Biochemist: The target is a DUF2564 domain-containing protein, with this sequence: MTTRYDSSLQSQNSVSQAQNAVEKLHNAVSSALSHPTGQMIEQAHNRLAHTEQAVRQAGLAENRQAVELAEEMLAEEKSRLASLTSEEGKSNS

The starting nanobody, numbered sequentially along its chain, is: EVQLVESGGGVVQPGGSLRLSCVASRITDRSKYRAWYRQTPGNQRDWLATISRRGRSAYADSVKGRFTVSRDNAKNTVYLQMNSLRPEDTALYYCRDNSNDYWGQGTLVTVSS

Structural biologist: All structures and binding effects here are computed, not measured.

Biochemist: Would Lys32Ile in the binder disrupt binding?

Structural biologist: Yes, predicted binding weakens. Lys32, in CDR1, packs against target Glu76 and forms a salt bridge with it. Isoleucine instead touches target His26, and the binder shifts. Losing the charge pair probably contributes.

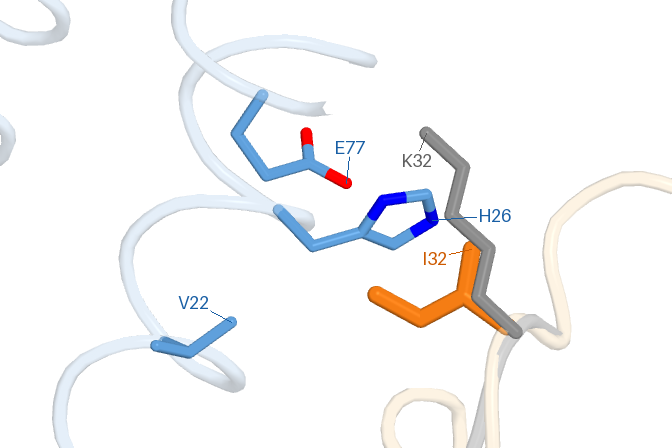
Lys32Ile near target Val22, His26 and Glu77, with the old binder overlaid on the new pose (old side chain gray, new orange, target residues blue). Here and below, any dashes link polar atoms that lie close in one sampled model; only those that persist from model to model count as bonds in the text.

Biochemist: Is binding preserved with Ser57Tyr?

Structural biologist: Yes, essentially preserved in the prediction. Either residue at this CDR2 position only grazes target Gln65, so the ring adds little. The template remains the starting design.

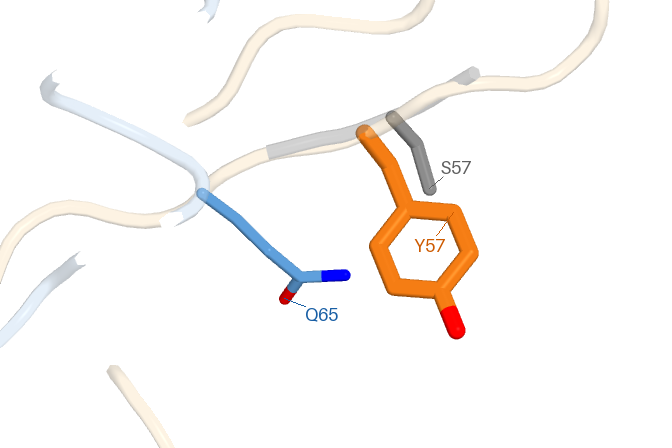
Ser57Tyr beside target Gln65.

Biochemist: Should Arg30Lys+Ser57Pro bind worse than the template?

Structural biologist: No, it is expected to bind about the same. Arg30, in CDR1, lies near the similarly charged target Arg80, while lysine has no stable contact. Proline, like serine, just brushes target Gln65. Neither substitution is kept.

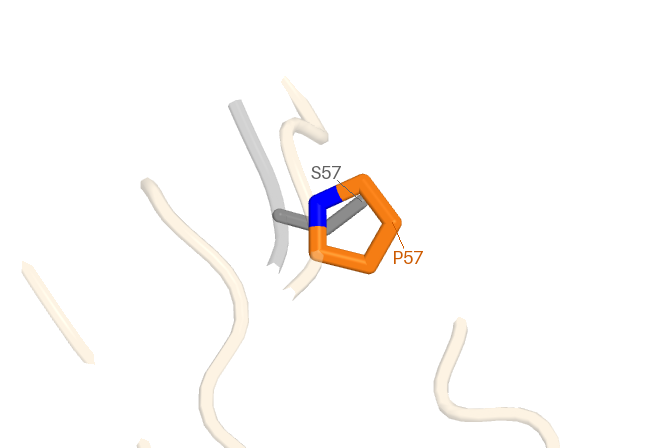
The binder's Ser57Pro substitution.

Biochemist: What does Tyr33Phe do to binding strength?

Structural biologist: Predicted strength increases. Tyr33, in CDR1, rests on target Leu69 and Met73. Phenylalanine keeps both and adds packing against Glu72, although binder Asn98 loses its backbone hydrogen bond to target His26. This largely greasy patch may prefer a ring without a hydroxyl. The variant becomes the template.

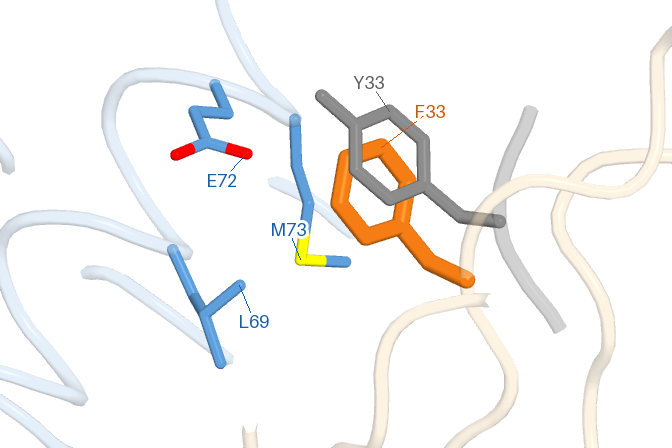
Tyr33Phe with target Leu69, Glu72 and Met73.

Biochemist: Is Arg96Met tolerated without loss of affinity?

Structural biologist: No, predicted affinity falls sharply. Arg96, in CDR3, packs and forms a salt bridge with target Glu23, and hydrogen-bonds to Asn27. Methionine lacks the charge and hydrogen-bond donors, which may be why the variant finds no reliable binding position.

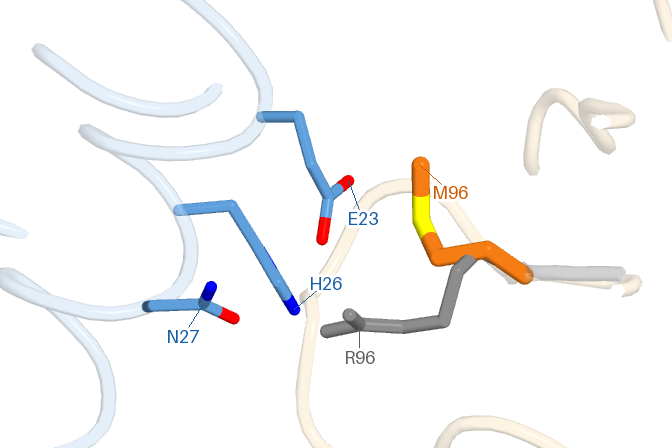
Arg96Met overlaid on the template's pose, with target Glu23, His26 and Asn27.

Biochemist: Would Ser52Leu+Ser57Tyr disrupt binding?

Structural biologist: Yes, severely, by the prediction. Both CDR2 serines lightly touch target Leu69, with Ser57 also near Gln65, and the variant cannot be placed with confidence. Ser57Tyr was harmless in the earlier template, so I suspect crowding by Leu52, though it isn't tested alone.

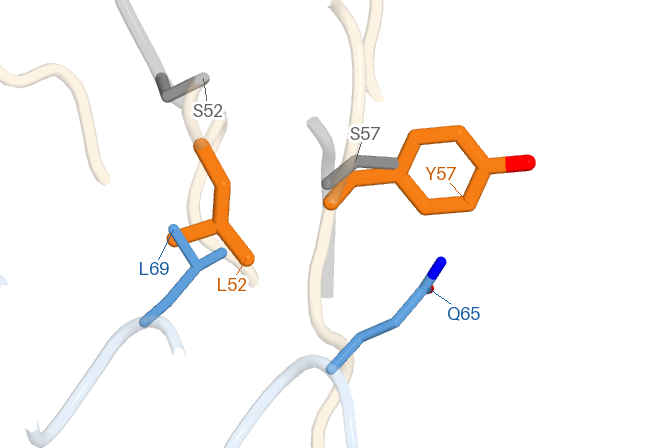
Ser52Leu+Ser57Tyr overlaid on the template's pose, with target Gln65 and Leu69.

Biochemist: Does binding hold up with Tyr59Phe?

Structural biologist: Yes, modelled binding is about level. In this template, CDR2's Tyr59 makes no lasting contact. Phe59 forms a backbone hydrogen bond to target Asn63, and binder Asn98 regains its bond to target His26, but without a clear benefit. The template stays.

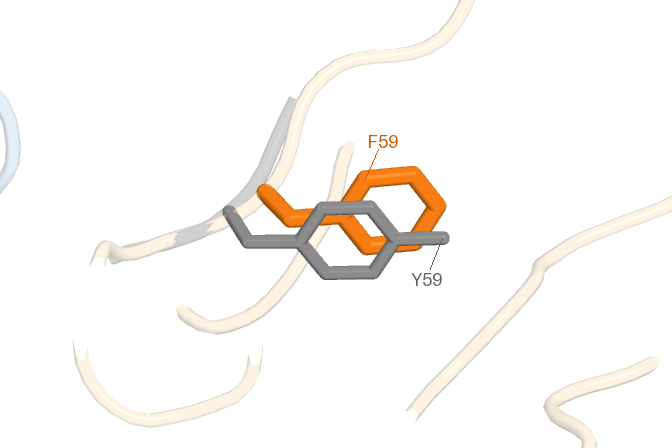
The binder's Tyr59Phe substitution.

Biochemist: Should we expect weaker binding from Tyr59Thr+Asn98Thr?

Structural biologist: No, it is predicted to bind better. Thr59 gains a backbone hydrogen bond to target Asn63. In CDR3, Asn98 skims target His26 and Glu76, and Thr98 only His26. Phe59 made that same backbone bond without improvement, so the contacts don't explain the gain, and neither substitution can be credited alone. Both enter the template.

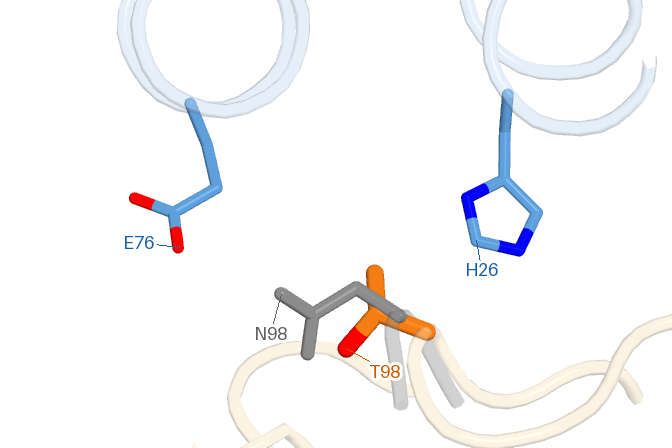
Asn98Thr with target His26 and Glu76.

Biochemist: How does Lys32His+Asp97Val affect binding strength?

Structural biologist: Computed strength drops steeply, and no dependable complex emerges. Histidine is shorter than lysine and mostly neutral, a poor replacement in the salt bridge to target Glu76. CDR3's Asp97 hardly touches target His26, but might support its own loop. Either substitution could be responsible.

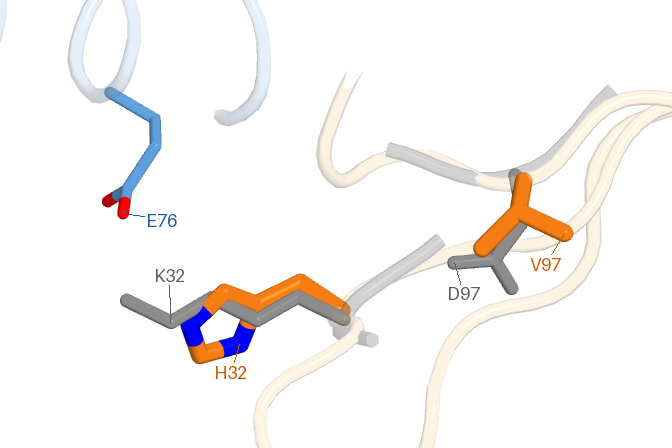
Lys32His+Asp97Val overlaid on the template's pose, with target Glu76.

Biochemist: Is Asp101Ser tolerated?

Structural biologist: Yes, with predicted affinity about unchanged. Asp101, in CDR3, hydrogen-bonds to target His26 and Ser30 and packs against the latter. Serine only brushes those two and Asn27, so the bonds appear dispensable. The template retains aspartate.

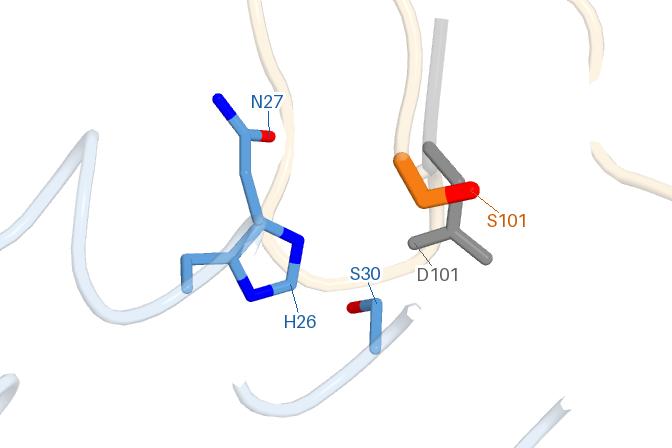
Asp101Ser with target His26, Asn27 and Ser30.

Biochemist: Would Arg56Ile+Thr98Val disrupt binding?

Structural biologist: Yes, the predicted loss is large. Arg56, in CDR2, forms a salt bridge with target Glu72, whereas isoleucine lies against Gln65, Glu68 and Leu69. Val98 gains a backbone hydrogen bond to target His26. The binder moves, and its framework Trp47 loses contacts with target Asn20 and Ala66. Removing arginine is a plausible cause, though this pair cannot establish that.

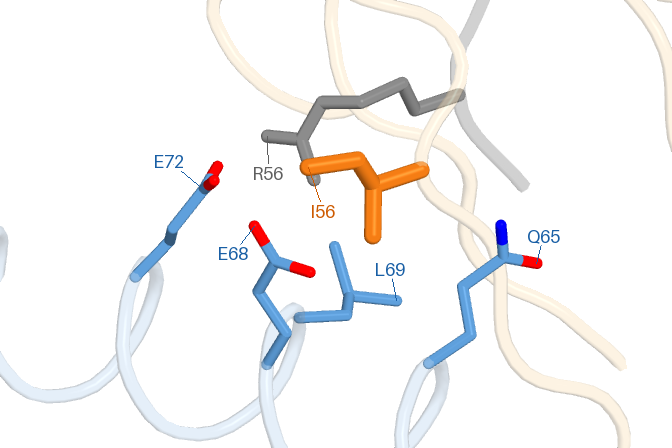
Arg56Ile with target Gln65, Glu68, Leu69 and Glu72.

Biochemist: Is binding preserved with Phe33Asn+Asp101Tyr?

Structural biologist: No, it is predicted to be greatly reduced, with no convincing placement. Small, polar asparagine replaces the ring covering target Leu69, Glu72 and Met73, while bulky tyrosine replaces the aspartate bonded to target His26 and Ser30. Since serine is tolerated at 101, I suspect the lost ring, but tyrosine could also crowd the interface.

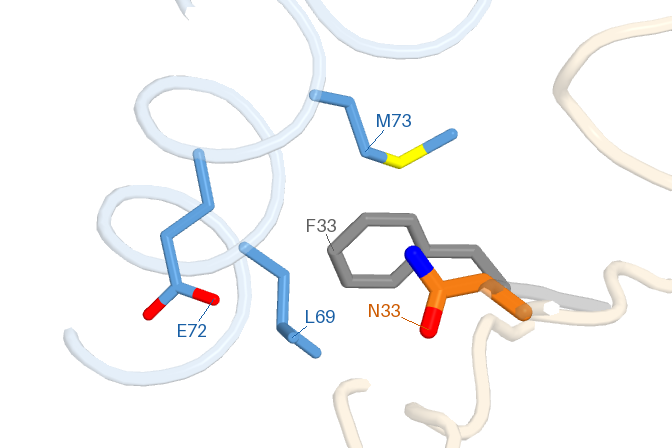
Phe33Asn+Asp101Tyr overlaid on the template's pose, with target Leu69, Glu72 and Met73.

Biochemist: Should Arg30Asp+Thr98Met bind worse than the template?

Structural biologist: Yes, much worse in the prediction. Asp30 removes the like-charge pairing with target Arg80 but finds no steady partner. Met98 packs against target Glu23 and Met73, and its backbone bonds to His26. Meanwhile, binder Trp47 and Asp101 lose their hydrogen bonds to the target. Methionine may displace its neighbours, but the two effects can't be separated.

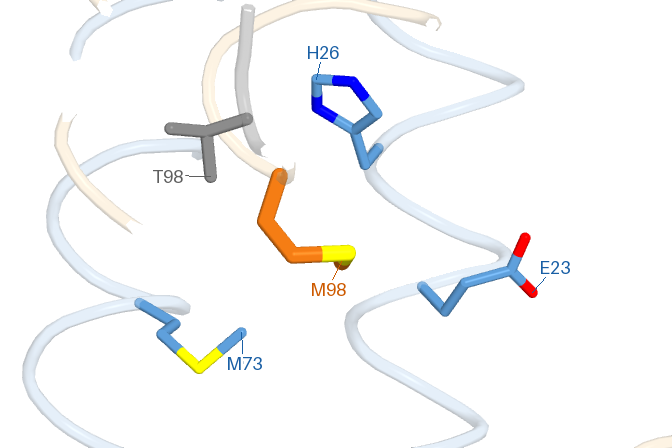
Thr98Met with target Glu23, His26 and Met73.

Biochemist: What is the impact of Arg56Leu?

Structural biologist: Predicted binding strength decreases greatly. Leucine trades the salt bridge for packing against target Gln65, Glu68, Leu69 and Glu72. The binder shifts, and its Trp47 again loses target Asn20 and Ala66. Binder Arg54 picks up a salt bridge to target Glu72, apparently without compensating.

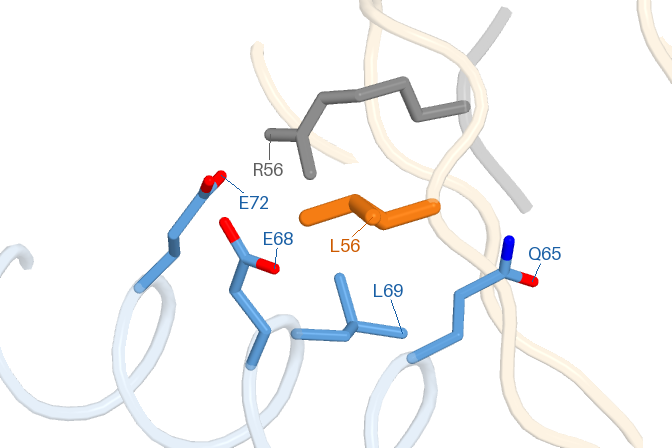
Arg56Leu with target Gln65, Glu68, Leu69 and Glu72.

Biochemist: Is Arg56Tyr tolerated without loss of affinity?

Structural biologist: No, much of the predicted affinity goes. The ring lies on target Glu68, Leu69 and Glu72 but offers no positive charge. As the binder repositions, framework Tyr37 leaves target Glu23, and Trp47 loses the same two contacts. Bulk seems no substitute for arginine.

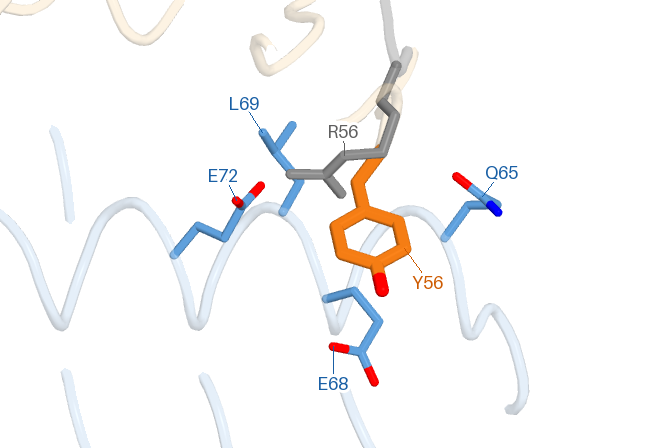
Arg56Tyr with target Gln65, Glu68, Leu69 and Glu72.

Biochemist: Would Arg56Val+Ser57Val disrupt binding?

Structural biologist: Yes, modelled binding deteriorates badly, leaving no trustworthy arrangement. Valine cannot form the salt bridge to target Glu72, and Ser57 had only glancing contacts with target Gln65 and Leu69. Earlier variants point toward position 56, although Val57 may contribute.

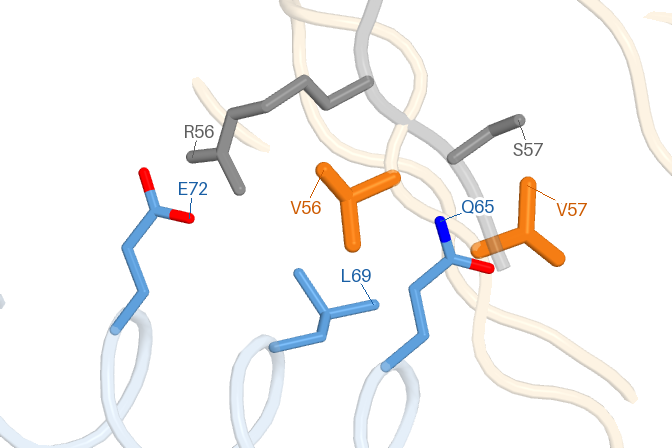
Arg56Val+Ser57Val with target Gln65, Leu69 and Glu72.

Biochemist: Is binding preserved with Arg56Lys?

Structural biologist: No, predicted binding is far weaker. Yet lysine keeps the salt bridge to target Glu72, adds one to Glu68, and packs against Gln65 and Leu69. These contacts don't account for the loss. Charge alone seems insufficient, so arginine's reach or its flat guanidinium group may matter.

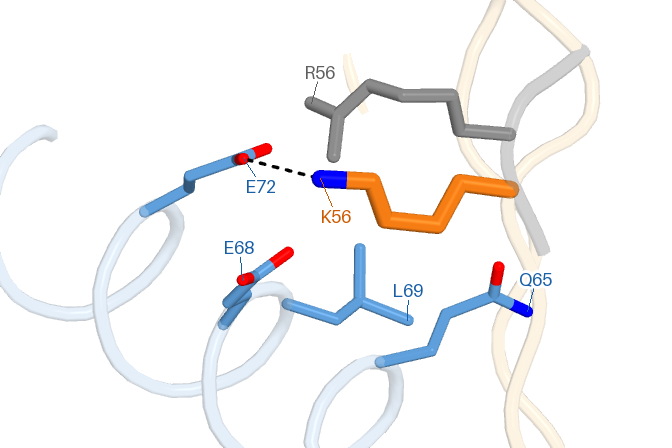
Arg56Lys with target Gln65, Glu68, Leu69 and Glu72.

Biochemist: Should Ala58Asp bind worse than the template?

Structural biologist: Yes, it is expected to bind far worse. Ala58, in CDR2, nestles against target Gln65 and Ala66, and aspartate keeps only Ala66. The binder shifts, pulling its Trp47 off target Val15 and Ser16 and its Tyr37 off target Glu23. A carboxylate is probably costly to bury here.

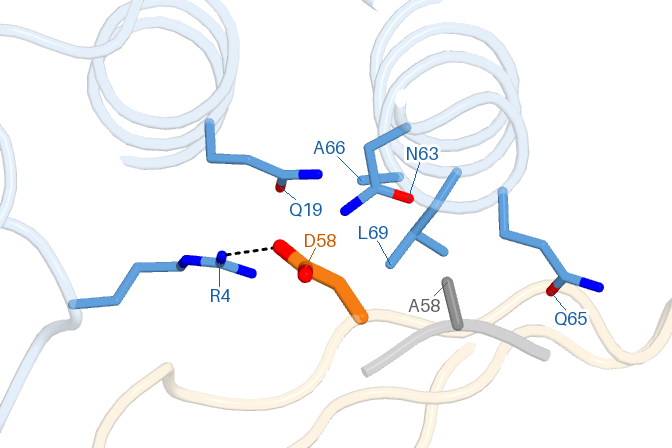
Ala58Asp with target residues including Gln19, Gln65, Ala66 and Leu69.

Biochemist: How does Arg56Pro+Ala58Met affect binding strength?

Structural biologist: Predicted strength decreases. Proline gives up the bridge to target Glu72 and packs on Glu68 and Leu69, while Met58 spreads across target Val15, Gln19, Ala66 and Leu69. The binder moves, its Trp47 losing target Ser16 and Asn20. The drop is milder than with other Arg56 replacements, so methionine may partly compensate, but no variant isolates it.

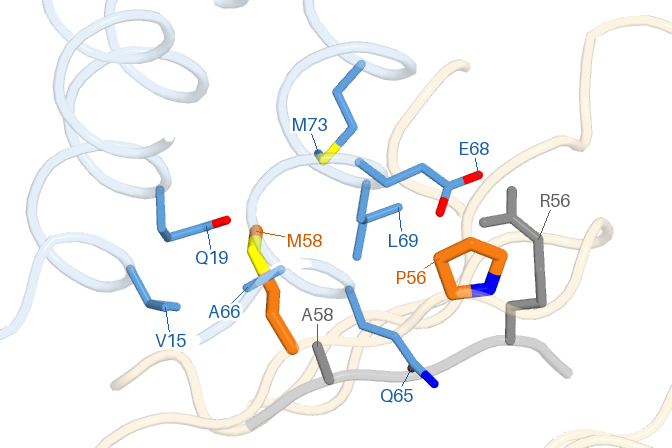
Arg56Pro+Ala58Met with target residues including Val15, Gln19, Ala66, Glu68 and Leu69.

Biochemist: Which design comes out best?

Structural biologist: The one carrying Tyr33Phe+Tyr59Thr+Asn98Thr. It is predicted to bind far better than the starting nanobody, with a confidently modelled interface. Its sequence is: EVQLVESGGGVVQPGGSLRLSCVASRITDRSKFRAWYRQTPGNQRDWLATISRRGRSATADSVKGRFTVSRDNAKNTVYLQMNSLRPEDTALYYCRDTSNDYWGQGTLVTVSS

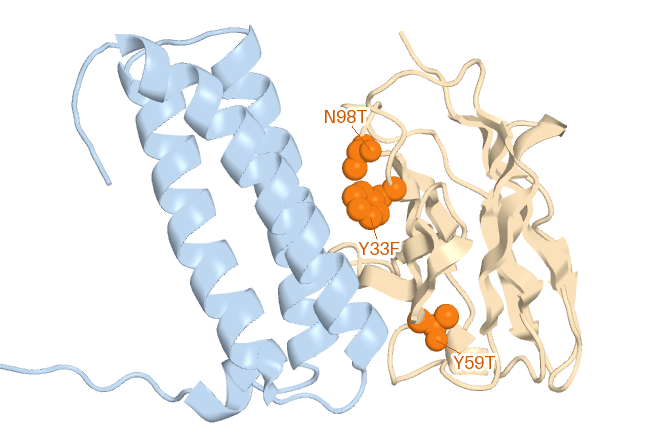
The final complex, with the target pale blue, the binder pale orange and side chains that differ from the start as orange spheres.

Biochemist: What does this target want from a binder?

Structural biologist: The predictions favor positive side chains facing the glutamates on its helices: binder Arg96 at Glu23, Lys32 at Glu76 and Arg56 at Glu72, where even lysine falls short. They also favor Phe33 over target Leu69 and Met73, uncharged Ala58 against target Gln65 and Ala66, and the threonines at 59 and 98 as a pair.

The framework contributes too. Binder Trp47 covers target Val15, Ser16, Gln19 and Ala66, while Tyr37 and Trp103 rest on target Glu23. These are never substituted, but several weaker variants disturb Trp47 or Tyr37.

Binder positions 57 and 101 accept some changes. The predictions argue against replacing those three charged anchors, putting aspartate at 58, or accepting new local contacts that shift the binder out of its position.